User: The target is the CRISPR type III-B/RAMP module-associated protein Cmr5 from Lentisphaerota.

Target sequence: MNLEQIRAHNALTATQNPDRRLRGEYVKKIPAMIIQNGLLGAIAFALGKKDNDYKNIFSAVLTHLSSDQIRLNLETQPEALEVFLEALAGESSAVLRAITTETLAYLNYLRRFVAKEE

Starting minibinder: SKEEEERRLRIRGIIFVLLIRQIARAIRNGEDSSEFREALEELLSKFNPEELKKLFKFAREYAREN

Backbone model:
Amino acid sequence: MNLEQIRAHNALTATQNPDRRLRGEYVKKIPAMIIQNGLLGAIAFALGKKDNDYKNIFSAVLTHLSSDQIRLNLETQPEALEVFLEALAGESSAVLRAITTETLAYLNYLRRFVAKEE
Amino acid sequence: SKEEEERRLRIRGIIFVLLIRQIARAIRNGEDSSEFREALEELLSKFNPEELKKLFKFAREYAREN
Repeated sequence: MNLEQIRAHNALTATQNPDRRLRGEYVKKIPAMIIQNGLLGAIAFALGKKDNDYKNIFSAVLTHLSSDQIRLNLETQPEALEVFLEALAGESSAVLRAITTETLAYLNYLRRFVAKEE
Repeated sequence: SKEEEERRLRIRGIIFVLLIRQIARAIRNGEDSSEFREALEELLSKFNPEELKKLFKFAREYAREN
């Protein structure tokens, strides 16, 4: 599978997870938040929220980044977002930029598939 | 464990700094900061005074280095 196919597959699978509801109105907001405040800032915002709507989306991102074909060595559970944030805070600018670029590319597919399911 | 608790508080210190920076950026740009302020208030509401003291210590350390 090429990278575009991996992104699409993982995004489709994420929309089909009965334990982690994704809502299109929130998925739409995350790319601008990442561009404006950075990936770390966007995750920090999600972790500060009372409800799980943004956390669920970043958990789907973490699952994608952790998949064998992408190979980030991170957990996929909600509490893993805190570990993910900590790991990202320790990365070089180049690595953080690469992860951010991949996250935005994945979110393009996720946004489309979540809209389709609604 | 005590080590896990301190790691958790250190992570919360990072989140605190990042939320403060988002609030400051929104104010500087004339944008609405209310959702970031609400997230910050929710973050801090979960800790007693001793935990907050450690959280702010870690926040200062992170801000100094980043």

Advisor: All structures and outcomes here are computed predictions, and real binding may differ.

User: What happens with L19Q+R25Q in the binder?

Advisor: Binder Leu19 grazes target Ala44 and Phe45, and Arg25 hydrogen-bonds to target Asn37. The variant ranks worse than the start, which remains the running best. It has no reliable docked position, so its contacts are unknown. A polar glutamine may suit the nonpolar surface at Phe45 poorly, though losing the arginine could also matter.

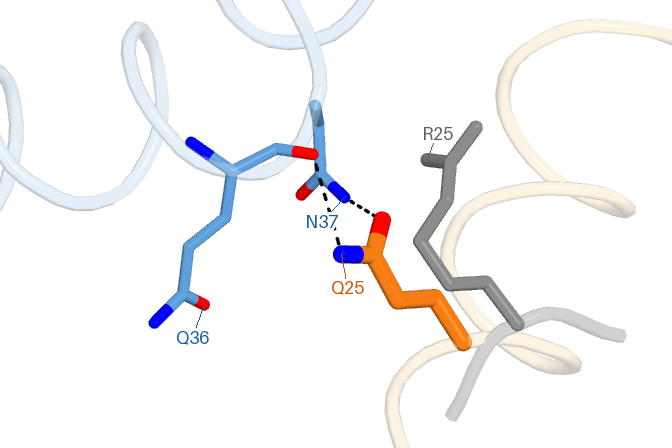
R25Q is shown near target Gln36 and Asn37, with the old side chain gray, the new one orange and target residues blue. Dashes in these pictures mark polar contacts in a single prediction; the description keeps to bonds found in a majority of the models.

User: What about I15T+L43I?

Advisor: Binder Ile15 rests against target Ala44, Leu47 and Leu85, while Leu43 only brushes target Gly48. The pair is predicted to be neutral and is not kept. The smaller Thr15 retains just Ala44, and Ile43 sits more firmly on Gly48, so a loss and a gain may cancel.

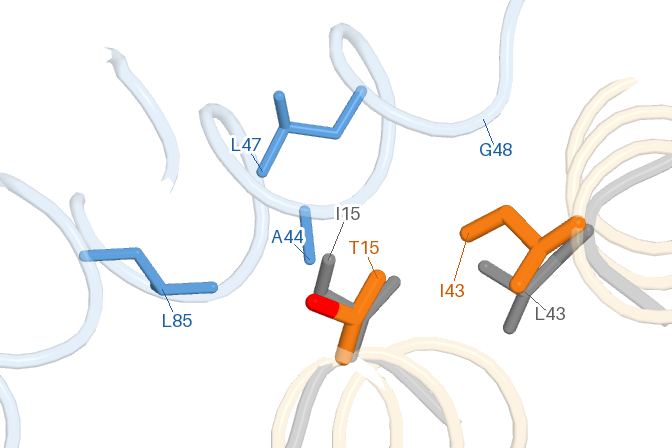
I15T+L43I is shown with target Ala44, Leu47, Gly48 and Leu85.

User: How does F16Y+L43H fare?

Advisor: Binder Phe16 has no consistent contact with the target, and Leu43 has its light touch on target Gly48. This variant ranks far higher and becomes the running best. Tyr16 makes no steady contact either, but His43 packs on Gly48, and their backbones form a hydrogen bond. Binder Ala39 leaves Gly48, while Phe36 gains target Met33, and Glu35 and Glu38 form salt bridges with target Lys29 and Lys49, respectively. The binder's second helix seems to seat better, though neither substitution can be credited alone.

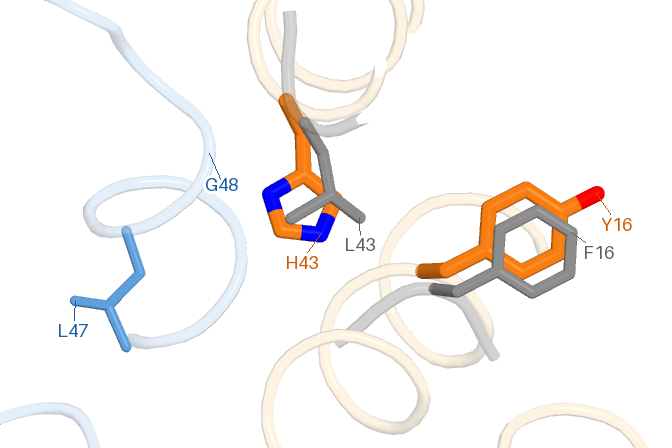
F16Y+L43H is shown with target Leu47 and Gly48.

User: With those carried forward, what does R7V+E42V do?

Advisor: Binder Arg7 forms a salt bridge with target Glu86. Glu42 lies along target Lys49 and Lys50, pairing with the charge of the first and hydrogen-bonding to the backbone of the second. The change is expected to hurt badly, and no dependable pose emerges. Valine cannot replace either charge pairing, and its branching near the backbone is also less favorable in a helix.

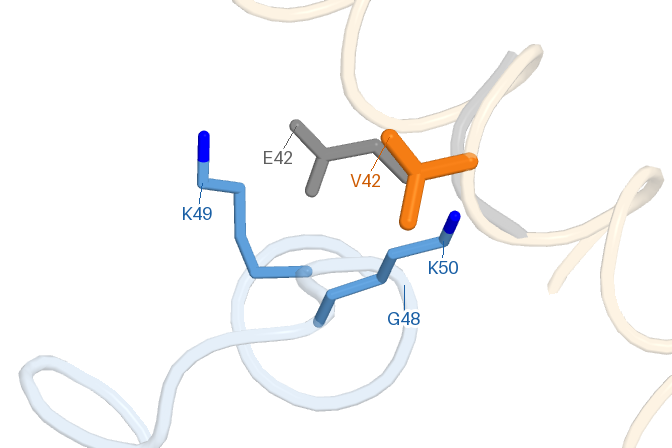
E42V is overlaid on the earlier design's pose, beside target Gly48, Lys49 and Lys50.

User: And I11R+H43L?

Advisor: Binder Ile11 lies against target Glu82 and Glu86, and His43 holds target Gly48. The result ranks far below the running best. Arg11 adds a salt bridge with Glu86 and touches target Val83, but Leu43 loses the backbone hydrogen bond. Binder Lys46 also loses its bonds to the backbones of target Leu47 and Gly48. Since the new charge pair looks favorable, the likelier cost is the loosening around Gly48.

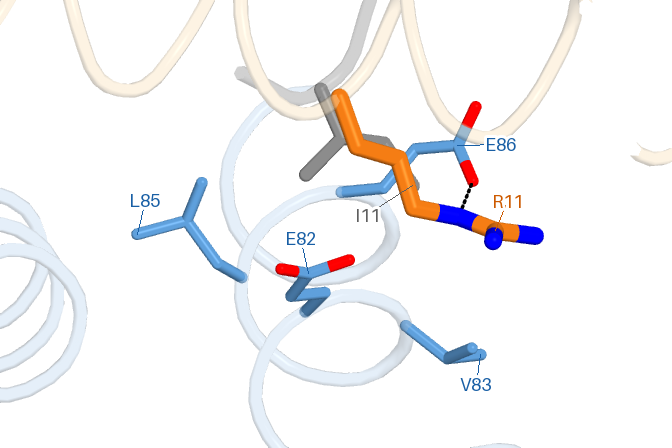
I11R is shown with target Glu82, Val83, Leu85 and Glu86.

User: What is the prediction for R7A+E42D?

Advisor: Binder Arg7 pairs with target Glu86, and Glu42 engages target Lys49 and Lys50. This pair is predicted to be strongly deleterious, leaving the binder's placement uncertain. Alanine removes the positive charge, while aspartate stays negative but has less reach and favors helices less than glutamate. Either could contribute.

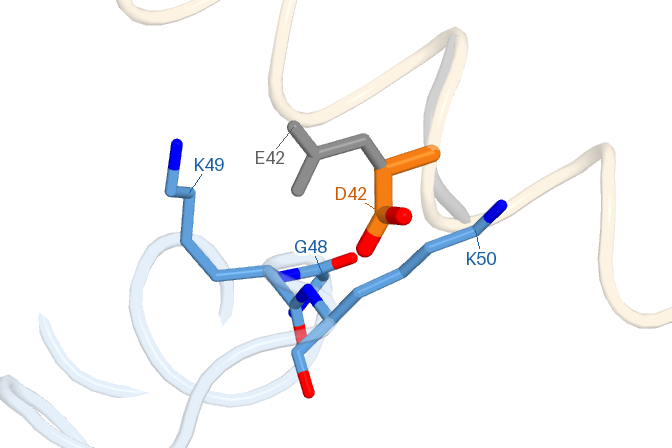
E42D is overlaid on the earlier design's pose, near target Gly48, Lys49 and Lys50.

User: What about Q22M+R25K?

Advisor: Binder Gln22 packs on target Asn37 and Gly41, hydrogen-bonding to Asn37 and to the Gly41 backbone. Arg25 now lies against target Gln36 and bonds to its backbone. The variant ranks better and takes over as the running best. Met22 gives up the hydrogen bonds but keeps the packing and extends it to target Met33, while Lys25 preserves the bond to Gln36. Binder Ala39 regains target Gly48, although the salt bridges to target Lys49 disappear. Added nonpolar contact may explain the gain, but the lysine could share in it.

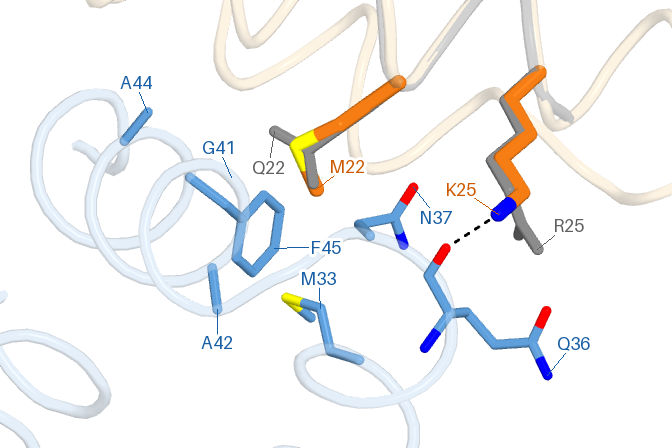
Q22M+R25K is shown with target Met33, Gln36, Asn37 and Gly41.

User: Building on that design, how does R12Y+L19K do?

Advisor: Binder Arg12 makes a salt bridge with target Glu82, and Leu19 now packs against target Phe45. The variant is expected to be a much weaker binder, and it cannot be placed with confidence. Tyrosine removes a charge pair and lysine brings a charge to a nonpolar contact, so both are plausible causes.

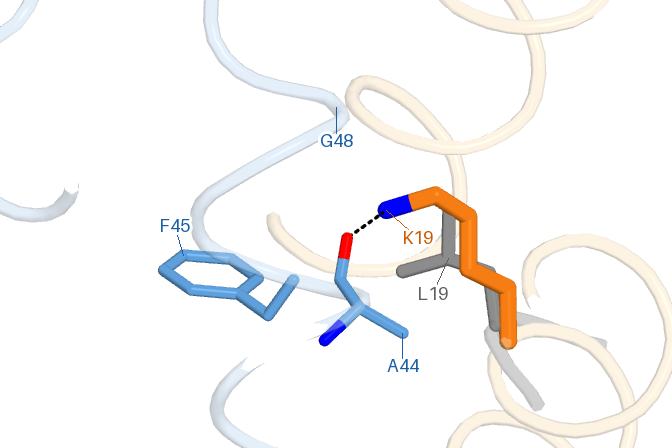
L19K is shown with target Ala44, Phe45 and Gly48.

User: And L19W+K46I?

Advisor: Binder Leu19 sits on target Phe45, while Lys46 only skims target Leu47 and Gly48. The design ranks much worse. Trp19 trades Phe45 for target Ala44 and Gly48, hydrogen-bonding to the Ala44 backbone, and Ile46 has no lasting contact. Binder Ala39 also loses Phe45, Met22 loses target Met33, and Glu35 switches from target Lys29 to Lys49. The bulky ring may disturb the fit around Phe45.

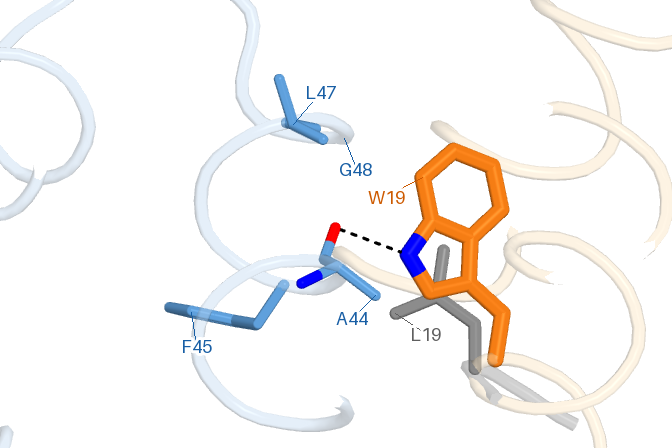
L19W is shown with target Ala44, Phe45, Leu47 and Gly48.

User: What does I11E+K25D do?

Advisor: Binder Ile11 rests on target Glu82 and Glu86, and Lys25 bonds to the backbone of target Gln36. These substitutions are expected to hurt severely, and no trustworthy pose results. Glu11 would probably be repelled by the target's glutamates, and Asp25 cannot donate a hydrogen bond to a backbone carbonyl as lysine can.

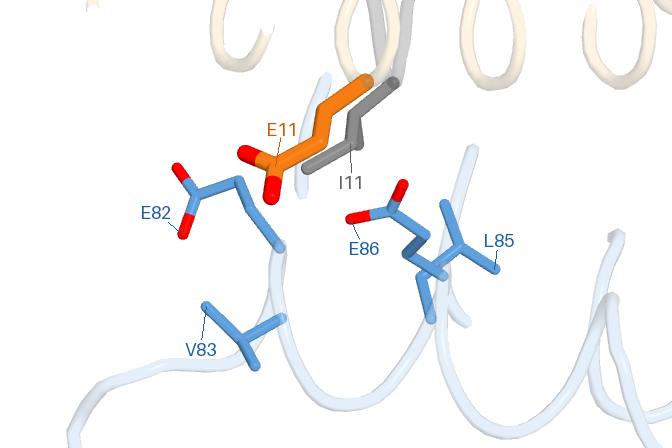
I11E is shown with target Glu82, Val83, Leu85 and Glu86.

User: How about R12K+E35R?

Advisor: Binder Arg12 pairs with target Glu82, while Glu35 pairs with target Lys29 and leans on Phe45. The variant ranks far lower, with no clear binding position. Arg35 would face a like charge at Lys29. Lys12 remains positive but may not reproduce arginine's reach and hydrogen-bonding geometry.

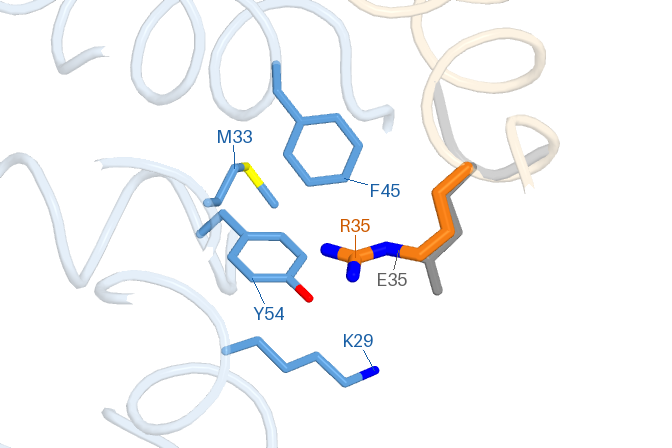
E35R is overlaid on the earlier design's pose, with target Lys29, Met33, Phe45 and Tyr54.

User: What happens with M22Q+E42H?

Advisor: Binder Met22 covers target Met33, Asn37 and Gly41, and Glu42 at this stage simply packs on target Lys50. The ranking is about level, so the running best stays. Gln22 recovers its hydrogen bonds to Asn37 and Gly41 in place of the Met33 contact, and His42 keeps Lys50. Binder Glu35 loses its salt bridge to target Lys29. Apparently neither methionine at 22 nor a negative charge at 42 is essential.

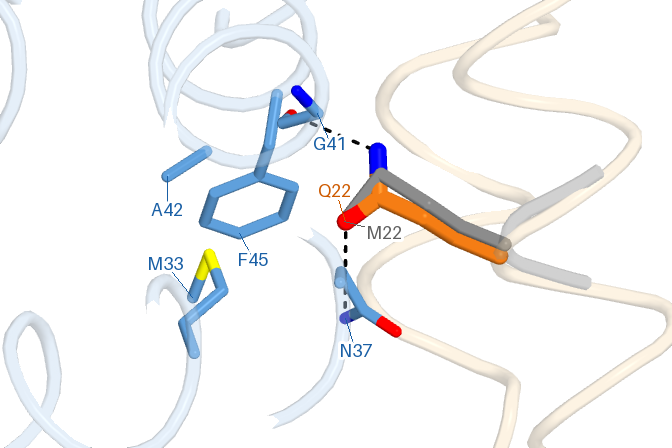
M22Q is shown with target Met33, Asn37, Gly41 and Phe45.

User: And R7N+E35M?

Advisor: Binder Arg7 packs and pairs with target Glu86, and Glu35 contacts target Lys29 and Phe45. The predicted effect is neutral, and the pair is not adopted. Both salt bridges go: Asn7 scarcely reaches Glu86, and Met35 keeps only Phe45. Binder Glu38, Ala39 and Glu42 pick up contacts with target Lys49, which may compensate. Losing the Arg7 salt bridge therefore may not by itself explain the R7V+E42V and R7A+E42D results.

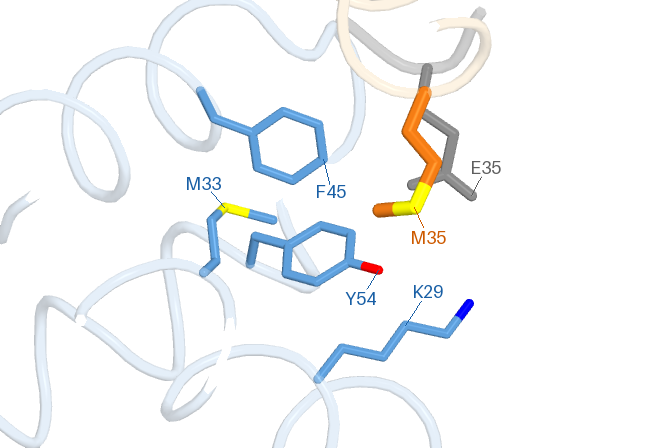
E35M is shown with target Lys29, Met33, Phe45 and Tyr54.

User: What about A39W+E42L?

Advisor: Binder Ala39 fits against target Phe45 and Gly48, and Glu42 against target Lys50. A much weaker binder is expected, and its docking is unresolved. Tryptophan probably cannot fit where alanine lets the helix approach so closely, though Leu42 may add to the cost.

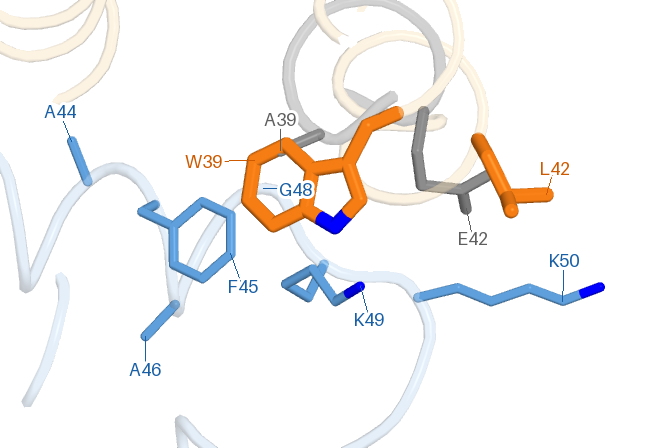
A39W+E42L is overlaid on the earlier design's pose, with target Phe45, Gly48, Lys49 and Lys50.

User: How does I15Y+E42Q compare?

Advisor: Binder Ile15 contacts target Ala44, Leu47 and Leu85, and Glu42 touches target Lys50. It ranks much lower than the running best. Tyr15 keeps the same partners, Gln42 adds target Gly48, and binder His43 gains contacts with Ala44 and Leu47, while Glu35 loses target Lys29. These contacts do not explain so large a drop, although tyrosine may be too big or polar for this patch.

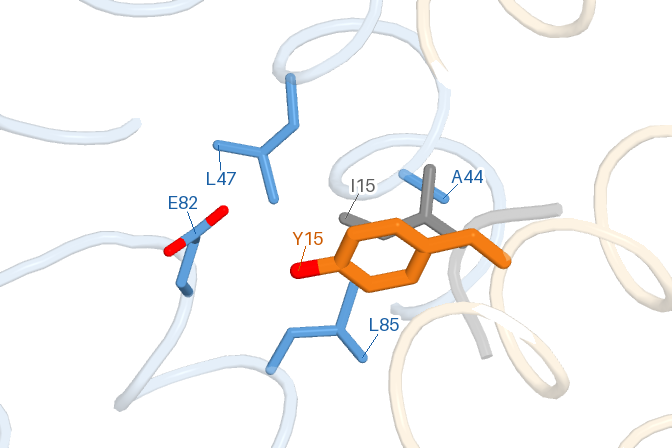
I15Y is shown with target Ala44, Leu47, Glu82 and Leu85.

User: And L18F+E42K?

Advisor: Binder Leu18 nestles against target Leu40 and Ala44, and Glu42 lies on target Lys50. The combination is predicted to be highly deleterious. Phe18 keeps Leu40 but exchanges Ala44 for target Gly41, while Lys42 leaves Lys50 and only grazes target Gly48. Repulsion from the lysine-bearing loop is plausible, as is a poorer fit for the rigid ring.

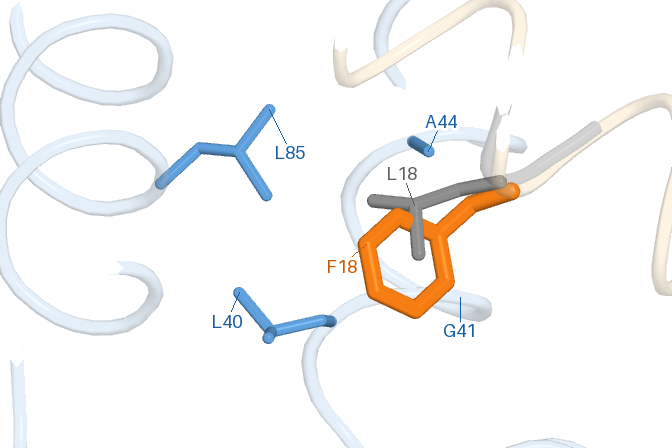
L18F is shown with target Leu40, Gly41, Ala44 and Leu85.

User: What does R12Y+M22Y do?

Advisor: Binder Arg12 bridges to target Glu82, and Met22 spans target Met33, Asn37 and Gly41. This is expected to hurt a great deal. Tyr12 finds no steady partner, Tyr22 retains only Asn37, and binder Arg7 no longer packs on target Glu86. The first helix seems to lose its hold in separate places, which new second-helix contacts with target Asn37 and Lys49 do not offset.

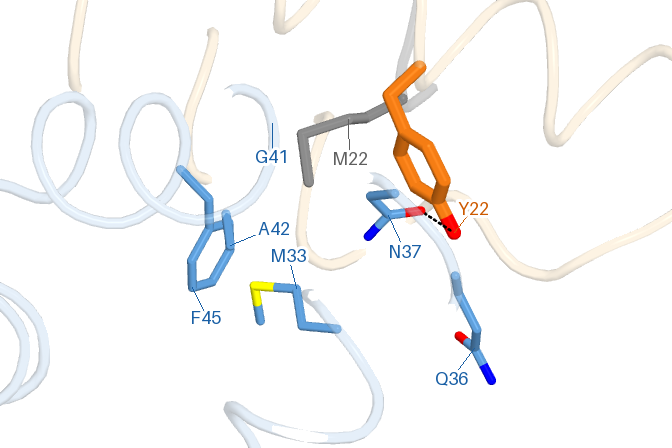
M22Y is shown with target Met33, Gln36, Asn37 and Gly41.

User: What about R12L+M22Q?

Advisor: Again, binder Arg12 pairs with target Glu82, and Met22 lies over target Met33, Asn37 and Gly41. The variant ranks far worse. Leu12 makes no stable contact, and Gln22 holds only Asn37. The binder shifts, with Glu35 coming off target Phe45 and Ala39 off target Gly48. Because M22Q is tolerated alongside E42H, the loss of Arg12 is the likelier cause.

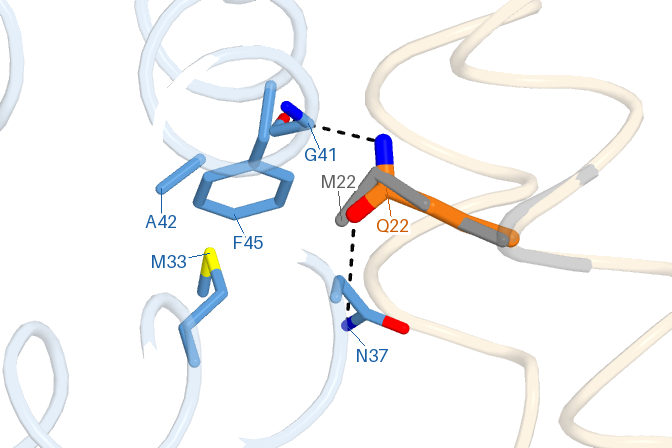
M22Q is shown with target Met33, Asn37, Gly41 and Phe45.

User: Which design is best overall, and what does this target want from a binder?

Advisor: The best carries F16Y+Q22M+R25K+L43H. It ranks far higher than the start and has a confidently predicted interface.

Final sequence: SKEEEERRLRIRGIIYVLLIRMIAKAIRNGEDSSEFREALEEHLSKFNPEELKKLFKFAREYAREN

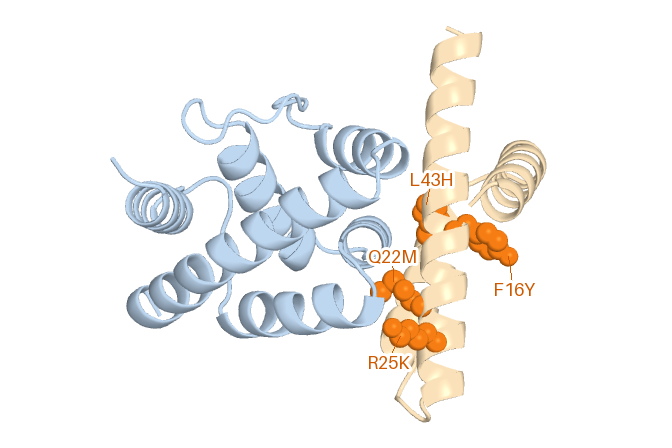
The final complex shows the target in pale blue and the binder in pale orange, with side chains that differ from the start as orange spheres.

The predictions favor a nonpolar center of modestly sized side chains. Binder Ile15 and Leu18 cover target Leu40, Ala44, Leu47 and Leu85, while binder Leu19, Phe36 and a small Ala39 surround target Phe45. Designs with larger aromatic rings at 15, 18, 19, 22 or 39, or with glutamine or lysine at 19, all rank lower, though each also carries another substitution.

Toward target Met33, Asn37 and Gly41, the predictions favor a flexible binder side chain at 22, methionine or glutamine, with a hydrogen-bond donor such as Lys25 for the target's Gln36 backbone. Near target Gly48, they favor binder His43, which arrives with Tyr16 in the largest gain.

Among the charged contacts, binder Arg12 opposite target Glu82 looks the most important, since every variant replacing it ranks far lower, even with lysine. The salt bridges from binder Arg7 and Glu35 appear more negotiable, and position 42 accepts glutamate or histidine beside target Lys50. The predictions argue against placing like charges together: an acid at binder position 11 by the target's glutamates, or arginine at 35 or lysine at 42 by its lysines.